A binder for this site on the DUF6894 domain-containing protein from Rhizobiaceae faces a mixed surface, with aspartates and glutamates lying among hydrophobic side chains. Covering nonpolar groups is generally favorable, but taking water away from a carboxylate is costly unless a polar partner replaces it.

Target sequence: MPRYYFQIVERNAVLDDLDGADVASLAEARREAERAIREIAAEHLKIERKLELTSIQIRDEAGDVVASVTYDEAMDDILP

Starting nanobody (VHH): DVQLVESGGGLVQPGGSLRLSCAASGDIFSINATGWYRQAPGKQRELVATITSGGDINYADSVKGRFTISRDNAKNTVYLQMNSLRPEDTAVYYCNAVVYPTRSVRVHYWGQGTLVTVSS

Predicted complex (target, then binder):
């Protein structure tokens, strides 16, 4: 399985993924990033905290950004 | 977001002991694991000890039997008791908290670090 790294991009910080994950394809990695954004957003709504996340960047083992999933993209089918 | 504040670092003689503390605040109910990493000069940051929200504990081989991680849920604080300290334990020690939004995505939060120096 290919290995991808999910870098959390926030307004004033970047949170690196130390471990990565084996995911069947880039398409599946994008779906994982979308789910993660929705989970993070939902948790912040529950505790009434400002969401700092703007996107998740997906990197391959070479360190190259192979996809970027924004908050707006992840929420497109969920919110009006 | 999770904010972590470490304390307890300092200078100690070989064979001595220190106790590190890490107080967590913010989105603490979403934390899946907490722990300690360390980074010595010229080396990569390495795992020292972790404790999951379920109470499962893991140690790096280099510290087993000398270091003990524990948690006080009432204070939202994680401790690292370091005994039988050696010069090779000299490093900046970082508190870490991990949130798992999904099976594949892990979000790491870090404290600012506390220096531990074991005198030669």
């Amino acid at each position: 399985m290919p290995r991808y790294y999910f870098q959390i991009v926030e307004r004033n910080a970047v949170l690196d993924d130390l471990d990565g994950a084996d995911v069947a394809s880039l398409a599946e990695a994008r779906r994982e990033a979308e789910r993660a954004i929705r989970e993070i957003a939902a948790e912040h709504l529950k505790i009434e905290r400002k969401l700092e996340l703007t996107s998740i960047q997906i990197r391959d083992e070479a360190g190259d950004v192979v996809a970027s999933v924004t908050y707006d993209e992840a929420m497109d089918d969920i919110l009006p | 977001d999770v904010q972590l504040v470490e304390s307890g670092g300092g200078l100690v003689q070989p064979g001595g002991s220190l106790r590190l503390s890490c107080a967590a605040s913010g989105d603490i109910f979403s934390i899946n694991a907490t722990g300690w990493y360390r980074q010595a000069p010229g080396k990569q940051r390495e795992l020292v000890a972790t404790i999951t929200s379920g109470g499962d504990i893991n140690y790096a081989d280099s510290v087993k039997g000398r270091f003990t991680i524990s948690r006080d849920n009432a204070k939202n604080t994680v401790y690292l008791q370091m005994n039988s300290l050696r010069p090779e334990d000299t490093a900046v020690y970082y508190c870490n908290a991990v949130v798992y939004p999904t099976r594949s995505v892990r979000v790491h939060y870090w404290g600012q670090g506390t220096l531990v120096t074991v005198s030669s």

All structures and outcomes here are computed, so the rankings reflect predicted interfaces and no measured affinity. Residues are numbered sequentially along each chain, without an antibody numbering scheme.

The nanobody engages mostly through CDR3, which includes positions 101 to 109. This loop spans a target helix carrying Glu32, Ala36 and Ile40, the strand residues Phe6, Ile8 and Leu15, and a target loop containing Leu18 and Asp19. Each step mutates the working design, the best one found up to that point.

Step 1 changes serine 104 to alanine, and the ranking is essentially unchanged. The serine hydrogen-bonds to the target's Glu32, while the alanine rests against Glu32 and Phe6. The added nonpolar contact may offset the lost bond. The starting sequence remains the working design.

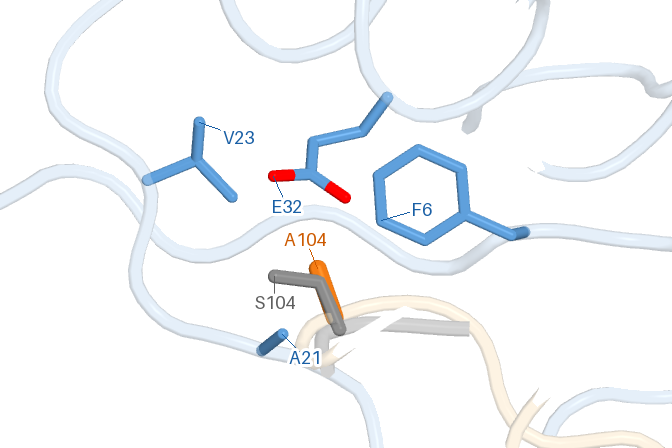
Serine 104 to alanine beside target Phe6 and Glu32, with the old side chain in gray, the new one in orange and target residues in blue. These views use one predicted model apiece and draw its polar contacts as dashes; the text follows the consensus of the predictions, so the two can differ.

Step 2 changes proline 101 to lysine and arginine 103 to lysine, and predicted affinity increases. Lys101 keeps the proline's contacts with target Ala36 and Ile40 and adds a salt bridge to Glu43. Lys103 sits against Glu32, which the arginine only grazed. Elsewhere, the binder's Asp1 leaves the like-charged target Glu10 and pairs with Arg49, although its backbone bond to His44 is lost. Better charge pairing plausibly helps, but neither lysine can be credited alone. Both are carried forward.

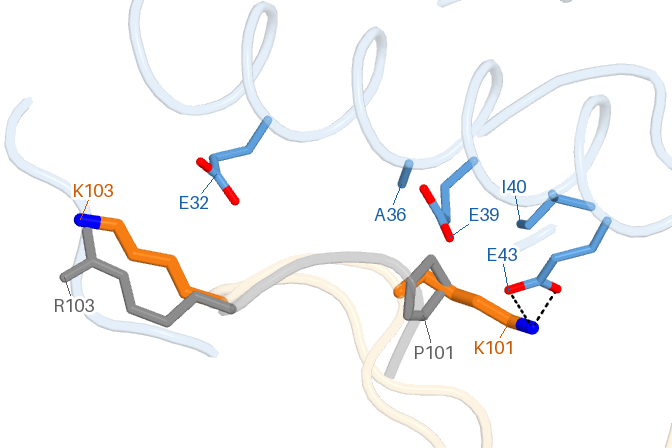
Proline 101 to lysine and arginine 103 to lysine, with target Glu32, Ala36, Ile40 and Glu43.

Step 3 changes serine 104 to lysine and arginine 106 to tryptophan. The variant ranks far lower, and no reliable complex is predicted. In the working design, Ser104 fits against target Phe6 and Glu32, and Arg106 lies on Asp19. Crowding at 104 or loss of charge at 106 could be responsible, and both mutations are dropped.

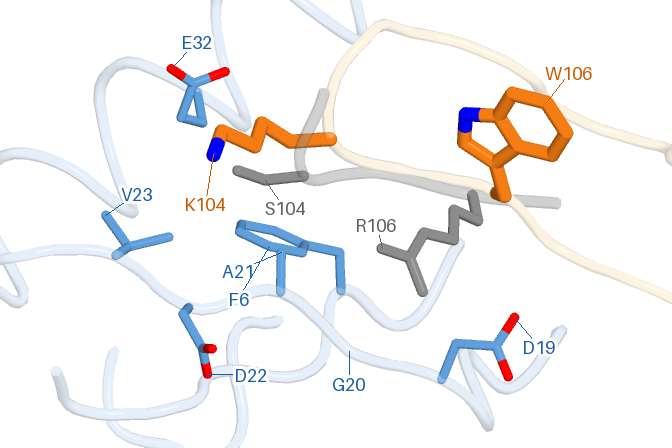
Serine 104 to lysine and arginine 106 to tryptophan, near target Phe6, Asp19 and Glu32.

Step 4 changes aspartate 27, in CDR1, to isoleucine and valine 107 to aspartate. Together they are predicted to impair binding severely, leaving the nanobody without a dependable placement. Asp27 has no consistent target contact in the working design, and Val107 lightly brushes target Ile8 and Leu15. A carboxylate would be poorly solvated beside those side chains, though the mutation at 27 may also contribute. Neither is kept.

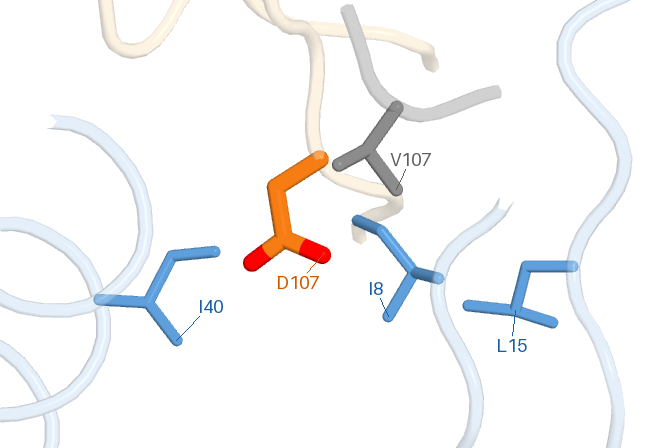
Valine 107 to aspartate, with target Ile8, Leu15 and Ile40.

In step 5, lysine 103 goes to threonine and arginine 106 to isoleucine. Predicted affinity decreases sharply, and the binding mode becomes uncertain. The original residues lie against target Glu32 and Asp19, respectively, so removing their positive charges probably weakens attraction to this acidic surface. The pair is discarded.

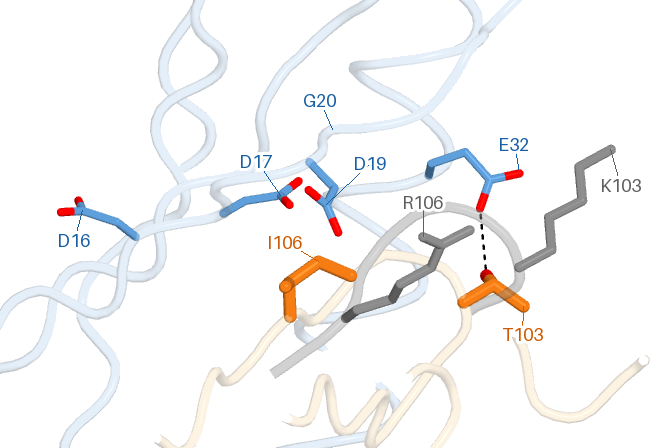
Lysine 103 to threonine and arginine 106 to isoleucine, near target Asp17, Asp19 and Glu32.

Step 6 changes valine 107 to threonine, and this variant is predicted to bind more weakly. Both residues make only glancing contact with target Ile8 and Leu15, so the contacts do not explain the difference. Threonine has nearly the shape of valine with a hydroxyl replacing a methyl, which suggests that polarity is unwelcome here. Valine stays.

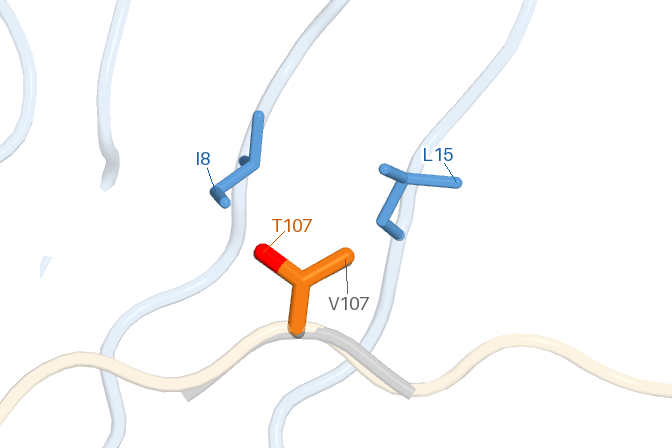
Valine 107 to threonine, beside target Ile8 and Leu15.

Step 7 changes arginine 106 to lysine, and the modelled interface improves. Where the arginine simply lies against target Asp19, the lysine forms a salt bridge with Asp17 and a hydrogen bond to the backbone of Gly20. The charge is the same, so the gain probably comes from how the compact ammonium group fits this loop. Lys106 joins the working design.

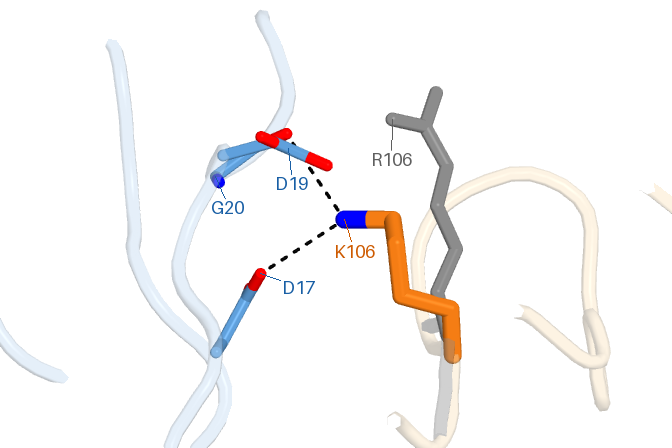
Arginine 106 to lysine, with target Asp17, Asp19 and Gly20.

Step 8 changes serine 104 to leucine, which is predicted to impair binding. The leucine retains a backbone hydrogen bond to target Glu32 but loses the hydroxyl's bond, and it touches Ala21 in place of Phe6. Since alanine also lacks the hydroxyl and was tolerated, bulk is the likelier problem. The leucine is not retained.

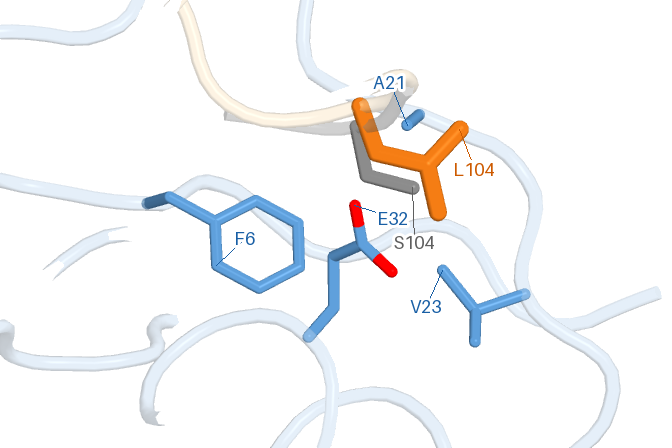
Serine 104 to leucine, among target Phe6, Ala21, Val23 and Glu32.

Step 9 changes serine 104 to alanine and histidine 108 to tryptophan, and the variant is predicted to bind more tightly. Ala104 gives up the hydroxyl's bond but keeps the backbone bond to target Glu32 and the contact with Phe6. His108 touched only target Leu18, whereas the broader indole covers Asp17, Leu18 and Asp19 and hydrogen-bonds to Asp17. Alanine alone was neutral in step 1, which points to tryptophan as the source of the gain, although that comparison used an earlier sequence. Both are carried forward, and the binder's Lys106 now pairs with Asp19 as well as Asp17.

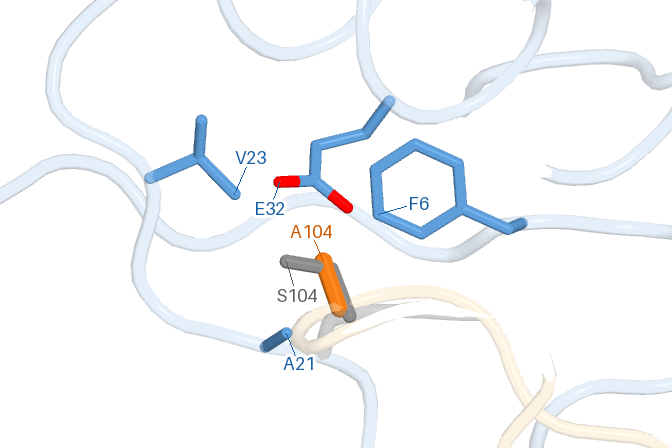
Serine 104 to alanine, shown with target Phe6, Ala21, Val23 and Glu32.

In step 10, threonine 102 goes to glycine and lysine 106 to glutamate. The variant ranks much lower and yields no trustworthy bound structure. Thr102 had hydrogen-bonded to target Glu32 and rested on Arg35 and Ala36. Glycine removes that side chain and loosens the backbone, while glutamate would bring negative charge toward target Asp17 and Asp19. Either could be damaging, and neither is adopted.

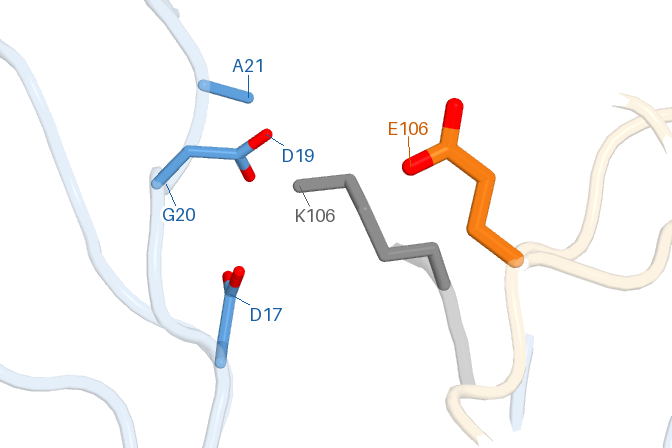
Lysine 106 to glutamate, laid onto the earlier design's pose, with target Asp17, Asp19 and Gly20.

Step 11 changes lysine 103 to arginine and tryptophan 108 to histidine, and predicted affinity decreases. Arg103 forms a salt bridge with target Glu32, which the lysine now hardly reaches. However, His108 retains only the Leu18 contact, and the binder's Ala104 loses its backbone bond to Glu32. These losses appear to outweigh the new ion pair, so the working design stands.

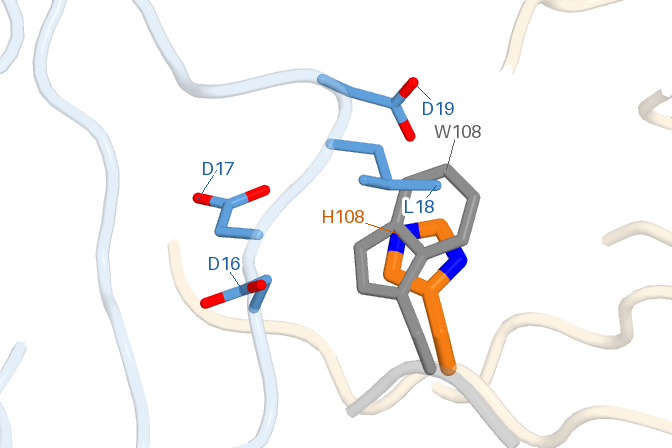
Tryptophan 108 to histidine, beside target Asp17, Leu18 and Asp19.

Step 12 changes lysine 106 to arginine and tryptophan 108 to histidine. The modelled interface deteriorates markedly. Arg106 still bonds to the target's Gly20 backbone and touches Asp19, but the salt bridges to Asp17 and Asp19 disappear. His108 touches Leu18 and hydrogen-bonds to Asp19, leaving Asp17 without either of its partners. The binder's Ala104 again loses its backbone bond. The drop exceeds that of step 11, consistent with lysine and tryptophan both helping to hold this loop, and they remain in place.

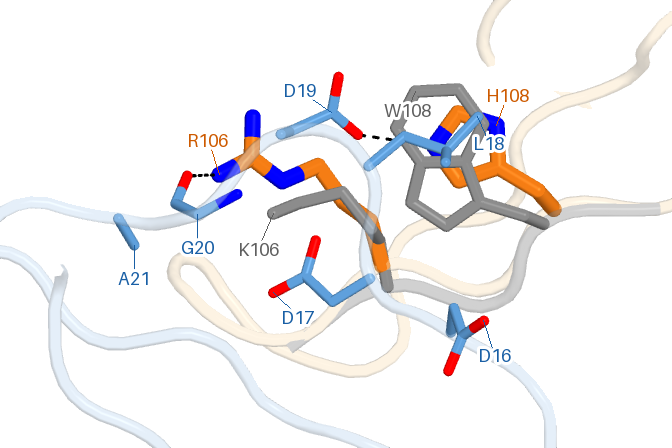
Lysine 106 to arginine and tryptophan 108 to histidine, along the target loop from Asp16 to Ala21.

Step 13 changes valine 105 to tryptophan and lysine 106 to leucine. Predicted affinity falls steeply, with no credible docking arrangement. Val105 nestles among target Phe6, Glu32 and Ala36, where an indole may not fit, and leucine cannot make the salt bridges of Lys106. The effects cannot be separated, and both mutations are set aside.

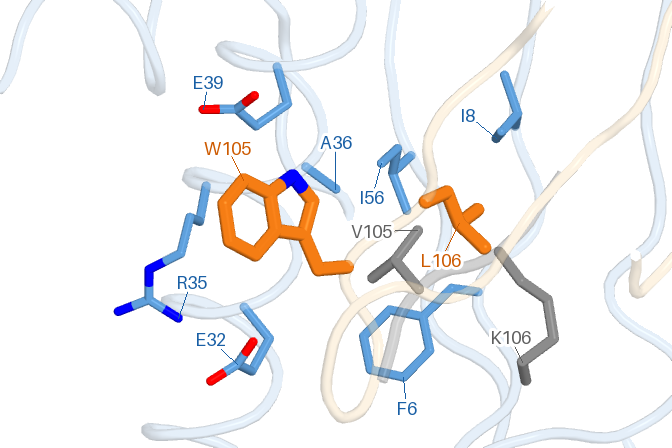
Valine 105 to tryptophan and lysine 106 to leucine, with target residues including Phe6, Glu32 and Ala36.

Step 14 changes alanine 104 to isoleucine, which is predicted to impair binding greatly. Isoleucine keeps contact with target Phe6 and Glu32 and also reaches Ala21 and Val23, but the backbone hydrogen bond to Glu32 is gone. Its branched side chain probably wedges CDR3 out of position, a cost that extra hydrophobic contact does not repay. Alanine stays.

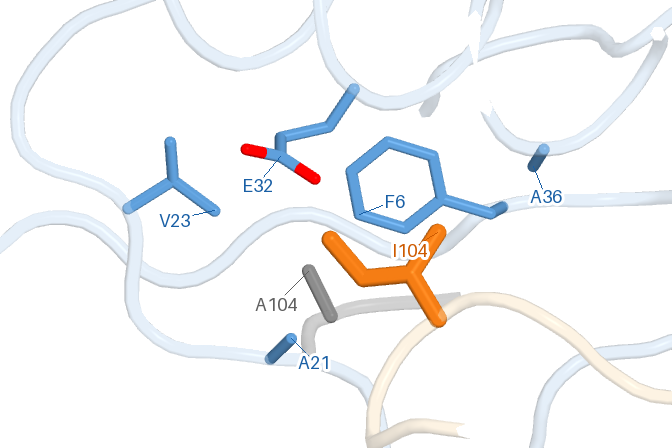
Alanine 104 to isoleucine, among target Phe6, Ala21, Val23 and Glu32.

In step 15, threonine 102 goes to alanine and lysine 103 to threonine, and the variant ranks lower. Ala102 still lies against target Arg35 and Ala36 and touches Glu32, but the threonine's hydrogen bond to Glu32 is lost. Thr103 makes a backbone bond to Glu32 while removing a nearby positive charge. The new bond seems insufficient compensation, and the pair is not kept.

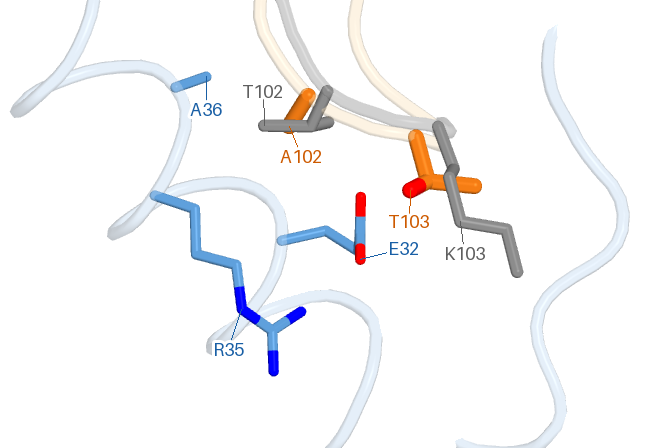
Threonine 102 to alanine and lysine 103 to threonine, with target Glu32, Arg35 and Ala36.

Step 16 changes lysine 101 to proline and alanine 104 to arginine, and the variant is predicted to bind more weakly. Proline keeps target Ala36 and Ile40 covered but forfeits the salt bridge to Glu43. Arg104 trades the target's Phe6 for Ala21, forms a salt bridge with Glu32 and bonds to the backbone of Asp22. The binder's Asp27 also pairs with target Arg49. These gains apparently fail to offset the lost Glu43 pairing, the bulk at 104, or both, and the mutations are dropped.

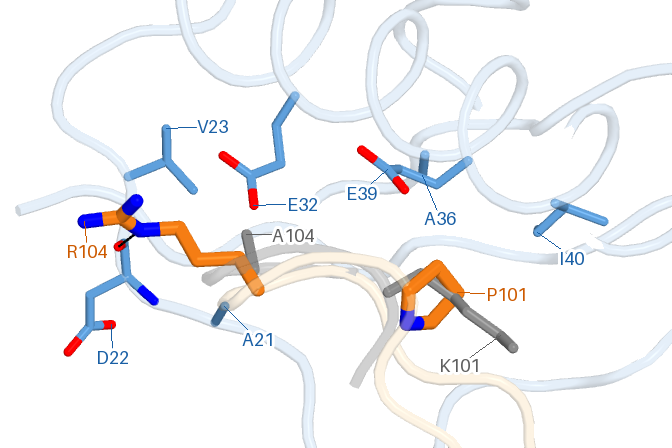
Lysine 101 to proline and alanine 104 to arginine, with target Ala21, Asp22, Glu32, Ala36 and Ile40.

The best design overall comes from step 9. It carries Lys101, Lys103, Ala104, Lys106 and Trp108, ranks far higher than the start, and has a confidently predicted interface.

Final sequence: DVQLVESGGGLVQPGGSLRLSCAASGDIFSINATGWYRQAPGKQRELVATITSGGDINYADSVKGRFTISRDNAKNTVYLQMNSLRPEDTAVYYCNAVVYKTKAVKVWYWGQGTLVTVSS

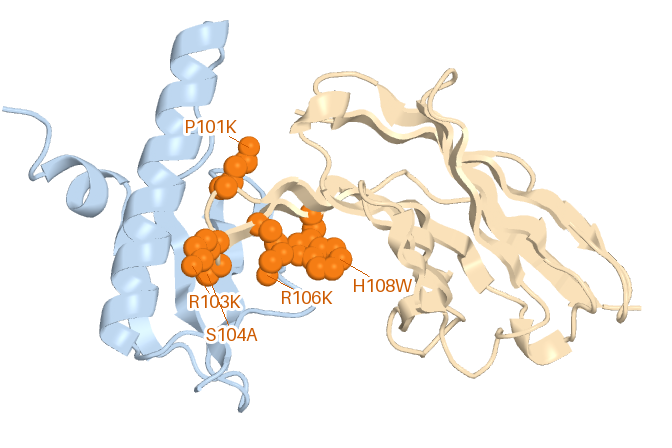
The whole final complex, with the target in pale blue, the binder in pale orange and the side chains that differ from the start as orange spheres.

Against this target, the predictions favor a CDR3 that holds both the helix and the acidic loop. On the helix, they favor lysine at binder position 101, covering Ala36 and Ile40 while pairing with Glu43, and threonine at 102, bonding to Glu32. These preferences rest on paired mutations, and the role of Lys103 is less clear still. Position 104 is best kept small, as alanine or serine, next to a compact Val105 against target Phe6. Position 107 prefers nonpolar valine to threonine.

At the target's Asp17 to Gly20 loop, the predictions favor lysine over arginine at binder position 106, and the broad, hydrogen-bonding ring of tryptophan at 108. The binder's framework adds Tyr37 and Trp110 against target Leu18, and Asp1 against Arg49. They disfavor bulk at 104 and polarity at 107, and every variant that removes the positive charge at 106 ranks far lower, though always alongside another mutation.